# Reading a nanobody interface on MalR, one substitution at a time

Our target is the putative regulatory protein MalR, or possibly one domain of it. The site we are looking at is mostly helical, with loop and strand residues alongside, and it mixes aromatic and charged side chains.

Here is the target: MIDFESKFGKCPMYYTMSAVEGKWKWIILWEIYKAEVIRYNKLREELQPIAHKTLSKQLKELETSKLIHREQYNEVPPKVEYSLTNEGKTLIPILELMYQWGEKHIPKKE

And here is our starting binder, a 114-residue nanobody: DVQLQESGGGLVQAGGSLRLSCAASGSINSIMKIGWWRQAPGKEREFVARIFAGEDIGLADSVKGRFTISIDSAENTLALQMNRLKPEDTAVYYCFARDGGDYWGQGTQVTVSS

A model of the two together, with the target as the first chain:
Amino acid sequence: MIDFESKFGKCPMYYTMSAVEGKWKWIILWEIYKAEVIRYNKLREELQPIAHKTLSKQLKELETSKLIHREQYNEVPPKVEYSLTNEGKTLIPILELMYQWGEKHIPKKE
Amino acid sequence: DVQLQESGGGLVQAGGSLRLSCAASGSINSIMKIGWWRQAPGKEREFVARIFAGEDIGLADSVKGRFTISIDSAENTLALQMNRLKPEDTAVYYCFARDGGDYWGQGTQVTVSS
Repeated sequence: MIDFESKFGKCPMYYTMSAVEGKWKWIILWEIYKAEVIRYNKLREELQPIAHKTLSKQLKELETSKLIHREQYNEVPPKVEYSLTNEGKTLIPILELMYQWGEKHIPKKE
Repeated sequence: DVQLQESGGGLVQAGGSLRLSCAASGSINSIMKIGWWRQAPGKEREFVARIFAGEDIGLADSVKGRFTISIDSAENTLALQMNRLKPEDTAVYYCFARDGGDYWGQGTQVTVSS
């Protein structure tokens, strides 16, 4: 009986798909990449109709995975900004290829 | 490869203005992301301004309302107009481009005296 983990555990493609998993993480990384530095409220605005709770969870997971950096400033009201870490920046070529493929295949490209 | 060369730095009194220019070796209009970063002594390089996809402009909060970024297509240059300069703006300013890879200029010194 072939163990599933031994068959796919060393597949680089499968690893990449698991590392940035879910509906929102790729587009969040893209928006942060576009902006260089972006405030939480601006990011939520760009990603409507994403719910606040969903965005907060996705950002926490990306931070825990060390792909994004969260900076909080002692202001009133507090300012929170997001940027890519050095590890997160290694995904930029992948993000650009995804964008280029989408650009070529979107119907009625103008 | 994109080669970038900054010019226009110098010494200016607080409240003054400077205009930085960045010449690019390839067509600047085809570059996905181009902009300016700066580094003050003893500090990490920080974002200043960028143009994404030729028209999406972003500026750091610290320079909003004072700095303007633009492309001069005829001269194939990126410009940074810096108004109401403060001593805190003192730094080496780097032109940056993303076009298949990351490309940096050599930097130009901006010094704002009080």

We number sequentially along each chain, without an antibody numbering scheme. Every structure and every verdict on binding comes from computation, and nothing has been measured.

At the outset, the binder's CDR1 places M32 against target E96 and Y99, and K33 against target Y33 and E36. In CDR2, R50 reaches the backbone of target K34, and F52 rests on target W30, Y33 and K34. In CDR3, R98 meets target I92 and E96. The framework joins in too: W37 and F47 lie against target E36, and D61 pairs with target R39.

Each mutant carries one substitution in the binder and is compared with the parent sequence, meaning the best design so far.

## 1. K33M

With K33M in place, the binder is predicted to underperform the parent sequence. This CDR1 lysine forms a salt bridge with target E36 and a hydrogen bond to the backbone of target Y33, and lies against both residues. Methionine is similarly long but uncharged, and the mutant has no reliable pose. Length alone appears insufficient.

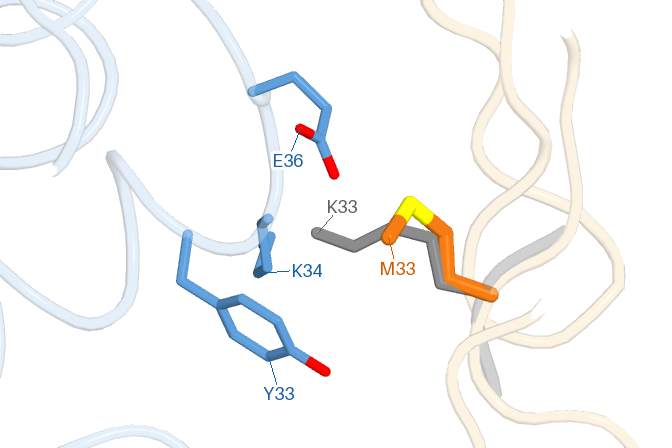
K33M, laid onto the earlier design's pose near target Y33, K34 and E36, with the old side chain gray, the new one orange and the target's residues blue. These views use one predicted model apiece and draw its polar contacts as dashes; only those that persist from model to model count as bonds in the text.

## 2. R50G

The R50G mutant probably binds the target less well. The CDR2 arginine donates a hydrogen bond to the backbone of target K34. Glycine has no side chain to reach across and also loosens the binder's own backbone. Either could explain why the predicted placement becomes uncertain.

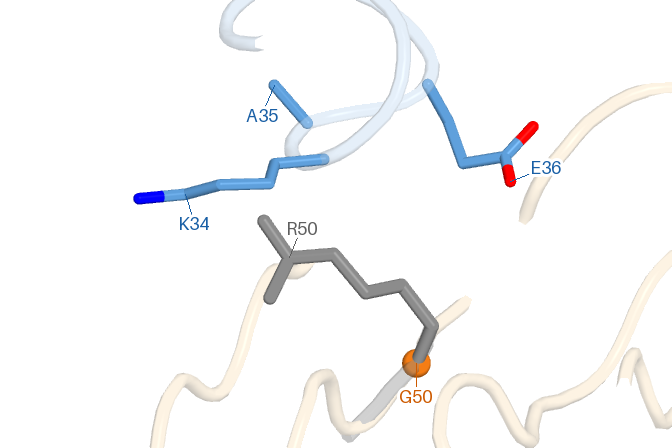
R50G, laid onto the earlier design's pose, with target K34, A35 and E36.

## 3. F52Y

Once F52Y is introduced, we expect a weaker binder. The CDR2 phenylalanine nestles against target W30, Y33 and K34. Tyrosine adds only a hydroxyl, yet the mutant cannot be placed with confidence. Perhaps this patch has no room or partner for a polar tip.

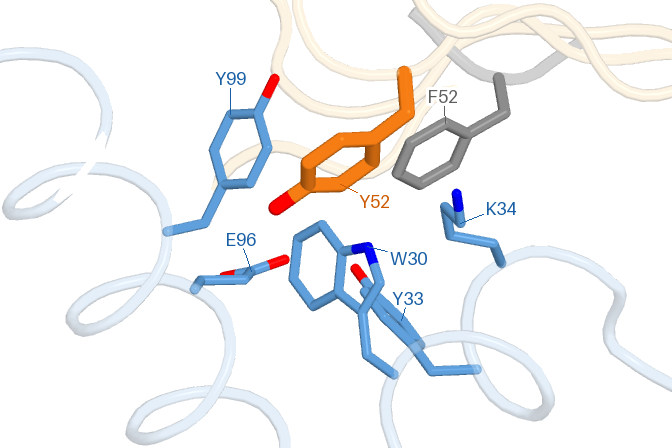
F52Y beside target W30, Y33, K34, E96 and Y99.

## 4. R50F

Swap in R50F and the binder ends up weaker in the prediction, with no dependable pose. Phenylalanine supplies bulk at this CDR2 position, but it cannot donate arginine's hydrogen bond to the backbone of target K34. That suggests the polar end matters.

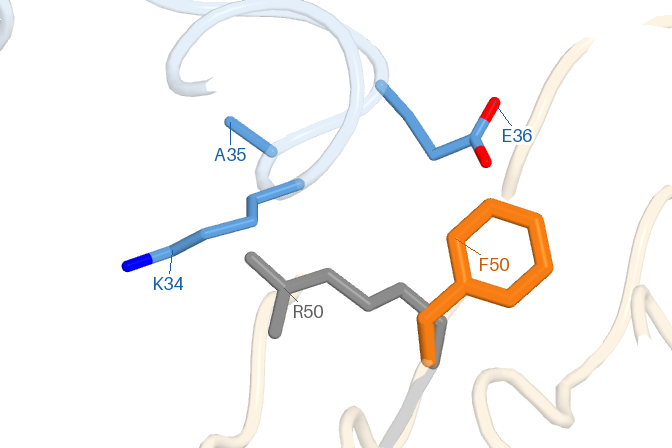
R50F, laid onto the earlier design's pose, with target K34, A35 and E36.

## 5. R50Y

Predicted binding deteriorates after R50Y. Tyrosine can donate a hydrogen bond, but from a rigid ring that may not reach the backbone of target K34 as the flexible arginine does. The pose is too uncertain for us to check.

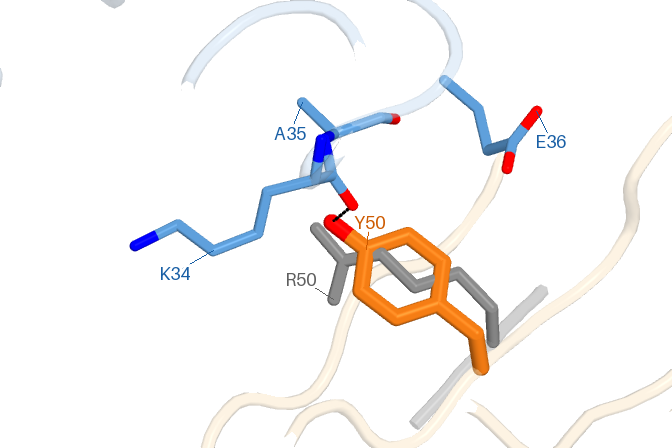
R50Y near target K34, A35 and E36.

## 6. R98L

With R98L in place, the binder falls behind the parent sequence in the prediction. This CDR3 arginine leans on target I92 and forms a salt bridge with target E96. Leucine might suit an isoleucine neighbour, but no trustworthy pose emerges. It seems to give up the charge pair without offering enough in return.

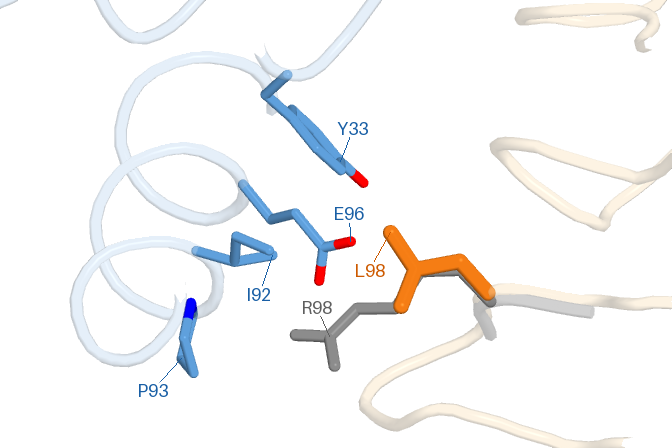
R98L with target Y33, I92, P93 and E96.

## 7. D99R

The D99R mutant is probably a poorer binder. This CDR3 aspartate has no lasting contact with the target, yet reversing its charge leaves the complex poorly defined. The contacts don't explain this, though an effect on the loop's shape is possible.

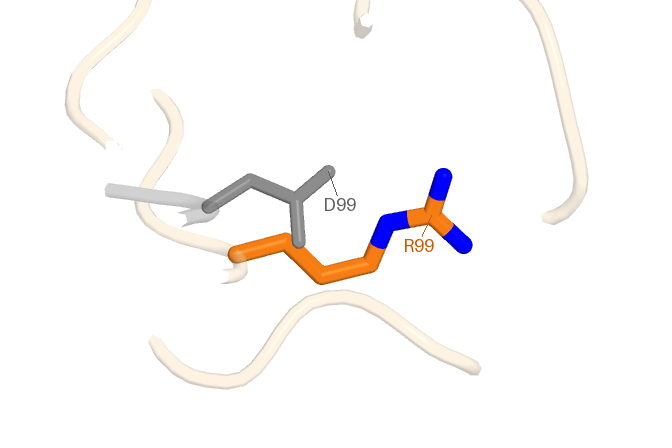
D99R, with no target residue close enough to be drawn.

## 8. F52I

Once F52I is introduced, the modelled binding weakens and the pose becomes doubtful. Isoleucine keeps this CDR2 position hydrophobic, but it is branched and compact. It presumably cannot cover target W30, Y33 and K34 the way a flat ring does.

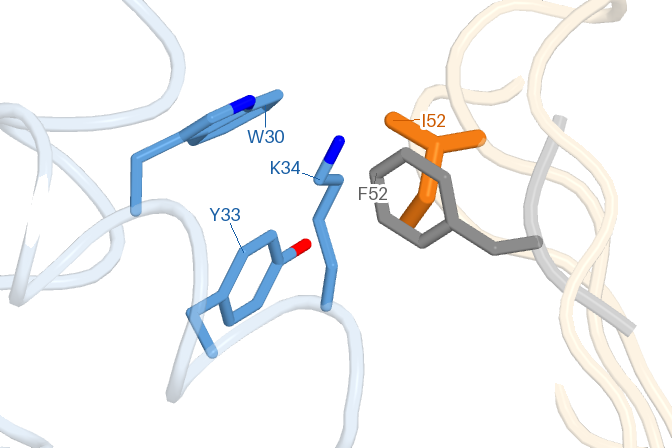
F52I beside target W30, Y33 and K34.

## 9. F52L

Swap in F52L and we get a weaker predicted binder, again without a settled pose. Leucine branches at the same carbon as phenylalanine, making it a closer mimic. What it lacks is the aromatic face, which likely matters against target W30 and Y33.

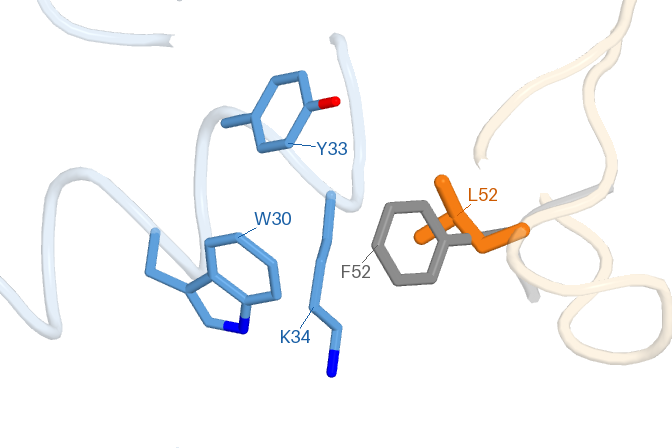
F52L, laid onto the earlier design's pose, with target W30, Y33 and K34.

## 10. R50W

Computed binding declines after R50W, and the binder's placement is unclear. Tryptophan has a hydrogen-bond donor, but it sits in a broad, stiff, neutral ring system. As with tyrosine, that seems a poor stand-in for arginine's reach to the backbone of target K34.

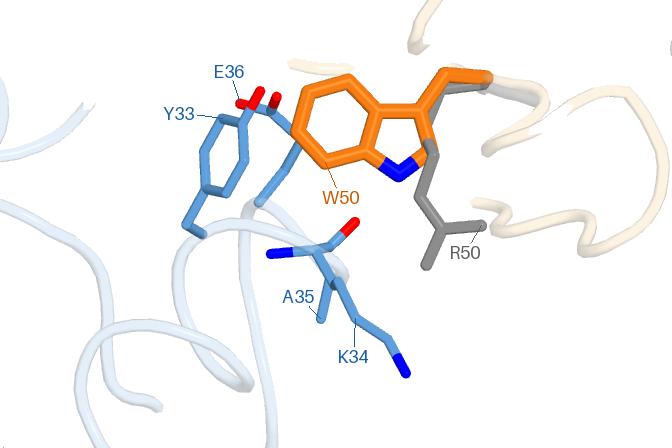
R50W, laid onto the earlier design's pose, with target Y33, K34, A35 and E36.

## 11. F52V

With F52V in place, the binder is expected to do worse than the parent sequence. Valine is smaller still than leucine and likely leaves much of target W30, Y33 and K34 uncovered. No convincing pose appears.

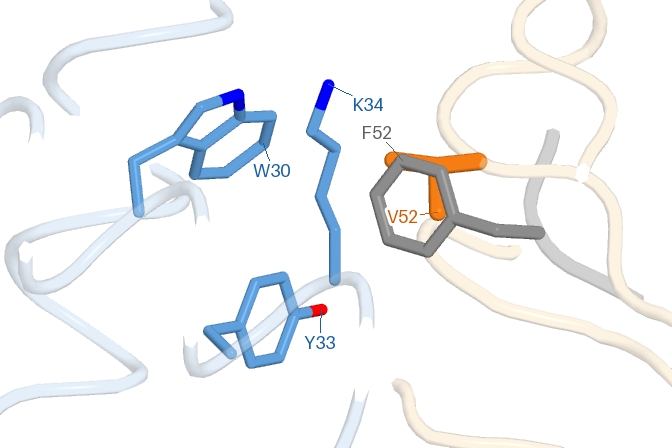
F52V beside target W30, Y33 and K34.

## 12. R98Y

The R98Y mutant probably binds the target better. This CDR3 position gives up its salt bridge with target E96, keeps its contact with target I92, and now also rests on target Y33. A ring apparently bridges those two side chains in a way leucine may be too small to manage.

The rest of the interface adjusts. Binder W37 gains a hydrogen bond to target E36 and touches target V37, while binder M32 leaves target Y99. Binder D61 escapes the like charge of target E81, although binder E44 approaches target E71. We carry R98Y forward in the parent sequence.

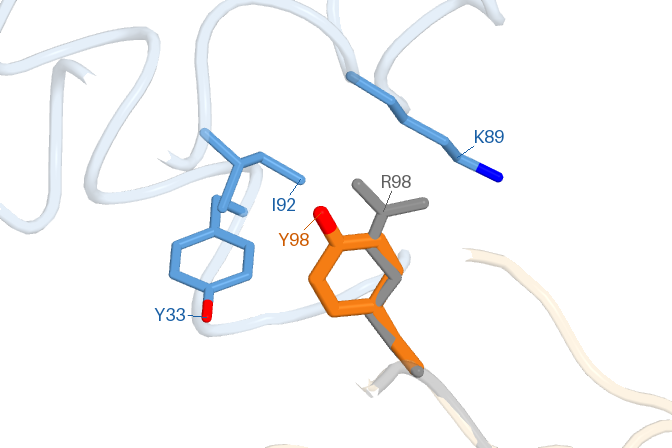
R98Y with target Y33, K89 and I92, the old binder laid onto the new pose.

## 13. M32R

Once M32R is introduced, the binder is predicted to hold on more tightly. By now the CDR1 methionine only grazes target Y33 and E96. Arginine forms a salt bridge with E96, plausibly supplying the partner that this glutamate lost with R98Y.

Elsewhere, binder E44 no longer sits near target E71, and binder D102 stops packing against target K89. M32R joins the parent sequence.

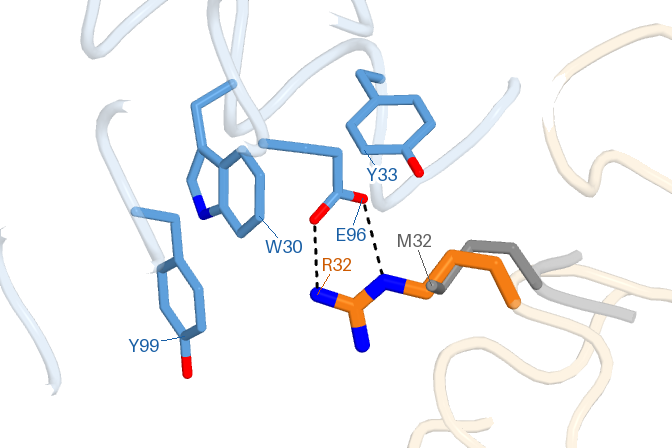
M32R with target W30, Y33, E96 and Y99.

## 14. K33N

Swap in K33N and the binder ends up far weaker in the prediction, with no credible pose. Asparagine can form hydrogen bonds, but it is short and neutral. It cannot replace the CDR1 lysine's salt bridge with target E36, and may not reach the backbone of target Y33.

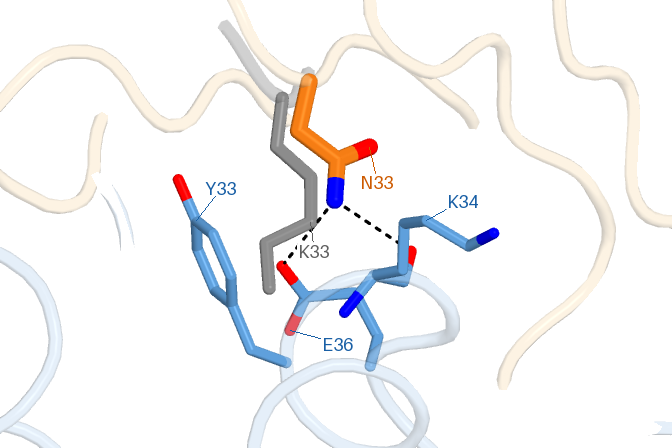
K33N near target Y33, K34 and E36.

## 15. Y98D

Modelled binding worsens after Y98D. Aspartate at this CDR3 position still touches target Y33, but loses target I92 and brings a negative charge close to target E36. Binder R32 picks up contact with Y33, which apparently does not make up for the lost packing and likely repulsion.

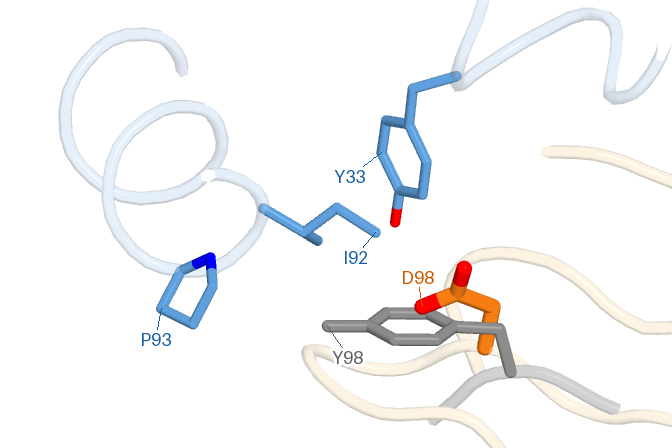
Y98D with target Y33, I92 and P93.

## 16. D102Y

With D102Y in place, the binder is predicted to outperform the parent sequence. The CDR3 aspartate forms a salt bridge with target K89. Tyrosine instead lies against that lysine and hydrogen-bonds to target E36, while binder R32 gains packing against target E96.

Notice that we again trade a salt bridge for a ring. Exposed charge pairs compete with water, so packing plus a hydrogen bond may be worth more here. We keep D102Y.

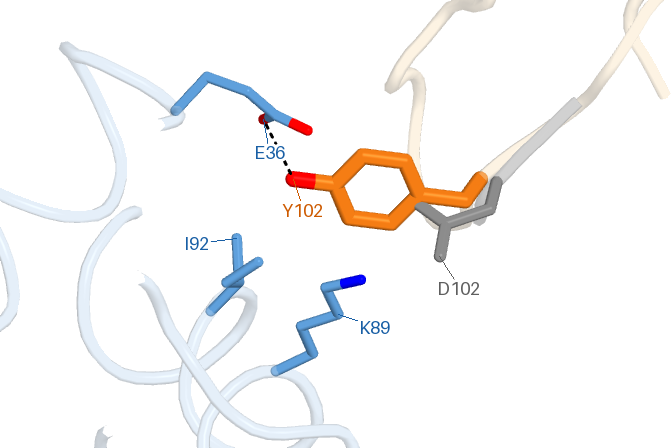
D102Y with target E36, K89 and I92.

## 17. K33R

The R-for-K exchange in mutant K33R probably makes binding much worse. Arginine preserves the positive charge, yet the pose is no longer reliable. Taken with methionine and asparagine, this suggests that the space between target E36 and the backbone of target Y33 needs lysine's particular length and compact charged tip.

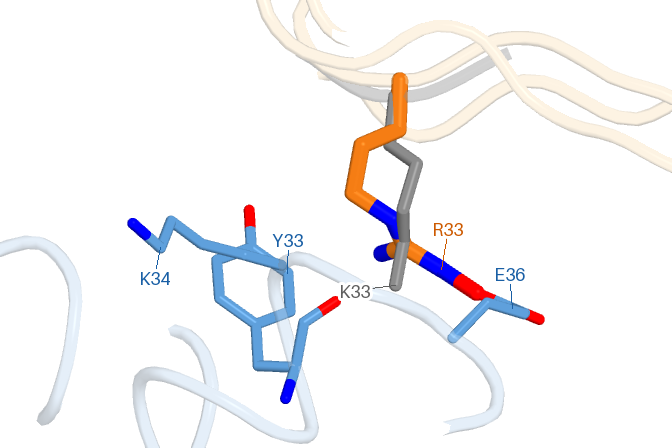
K33R near target Y33, K34 and E36.

## 18. R50L

Once R50L is introduced, we expect a far weaker binder. In the current parent sequence, this CDR2 arginine hydrogen-bonds to the backbone of target K34 and A35 and rests against A35. Leucine touches target A35 and E36 but makes none of those bonds, and binder W37 loses its hydrogen bond to E36. Nonpolar contact seems unable to replace this polar network.

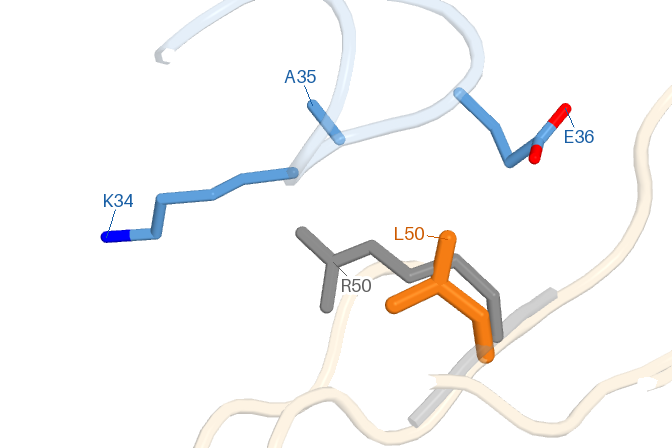
R50L with target K34, A35 and E36.

## 19. I57T

Swap in I57T and the binder is predicted to bind much like the parent sequence. Neither isoleucine nor threonine at this CDR2 position stays in touch with the target, which fits the unchanged outcome. The parent sequence keeps its isoleucine.

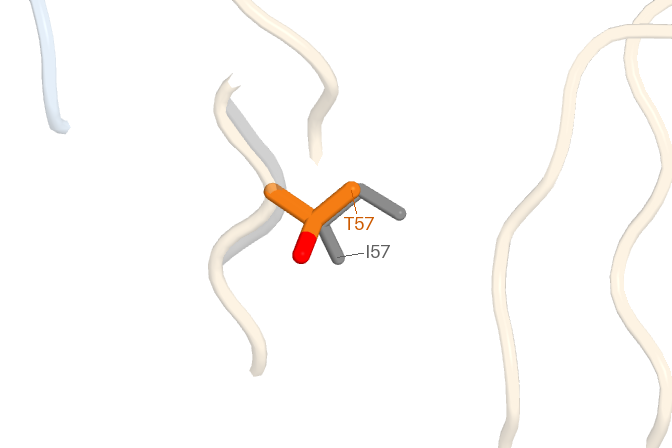
I57T, with no target residue near enough to be drawn.

## What this target wants

The best design combines R98Y, M32R and D102Y. It is predicted to bind far better than the starting nanobody, and its interface is modelled with confidence.

Here is its sequence: DVQLQESGGGLVQAGGSLRLSCAASGSINSIRKIGWWRQAPGKEREFVARIFAGEDIGLADSVKGRFTISIDSAENTLALQMNRLKPEDTAVYYCFAYDGGYYWGQGTQVTVSS

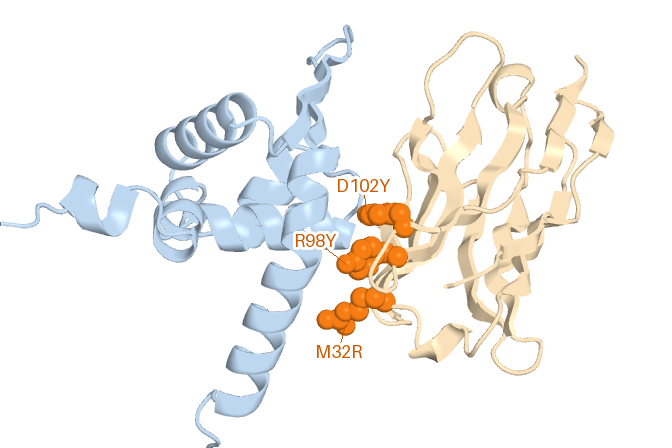
The whole final complex, with the target pale blue, the binder pale orange and the side chains that differ from the start as orange spheres.

The predictions favor keeping three of the binder's original anchors. Position 33 wants lysine, for target E36 and the backbone of target Y33. Position 50 wants arginine, for the backbone of target K34 and A35. Position 52 wants phenylalanine, against target W30, Y33 and K34.

Around these, they favor arginine at binder position 32 to pair with target E96, tyrosine at 98 to span target Y33 and I92, and tyrosine at 102 to link target K89 and E36. That glutamate, E36, is a hub, also contacted by binder W37, F47 and F96. Those residues go untested here, as does binder D61, which pairs with target R39 but is again near the like charge of target E81.

As for what to avoid, the predictions disfavor leucine or aspartate at binder position 98, and even conservative changes to the anchors, such as K33R and F52Y. Positions away from the target deserve care too: I57T appears harmless, but D99R is predicted to weaken binding.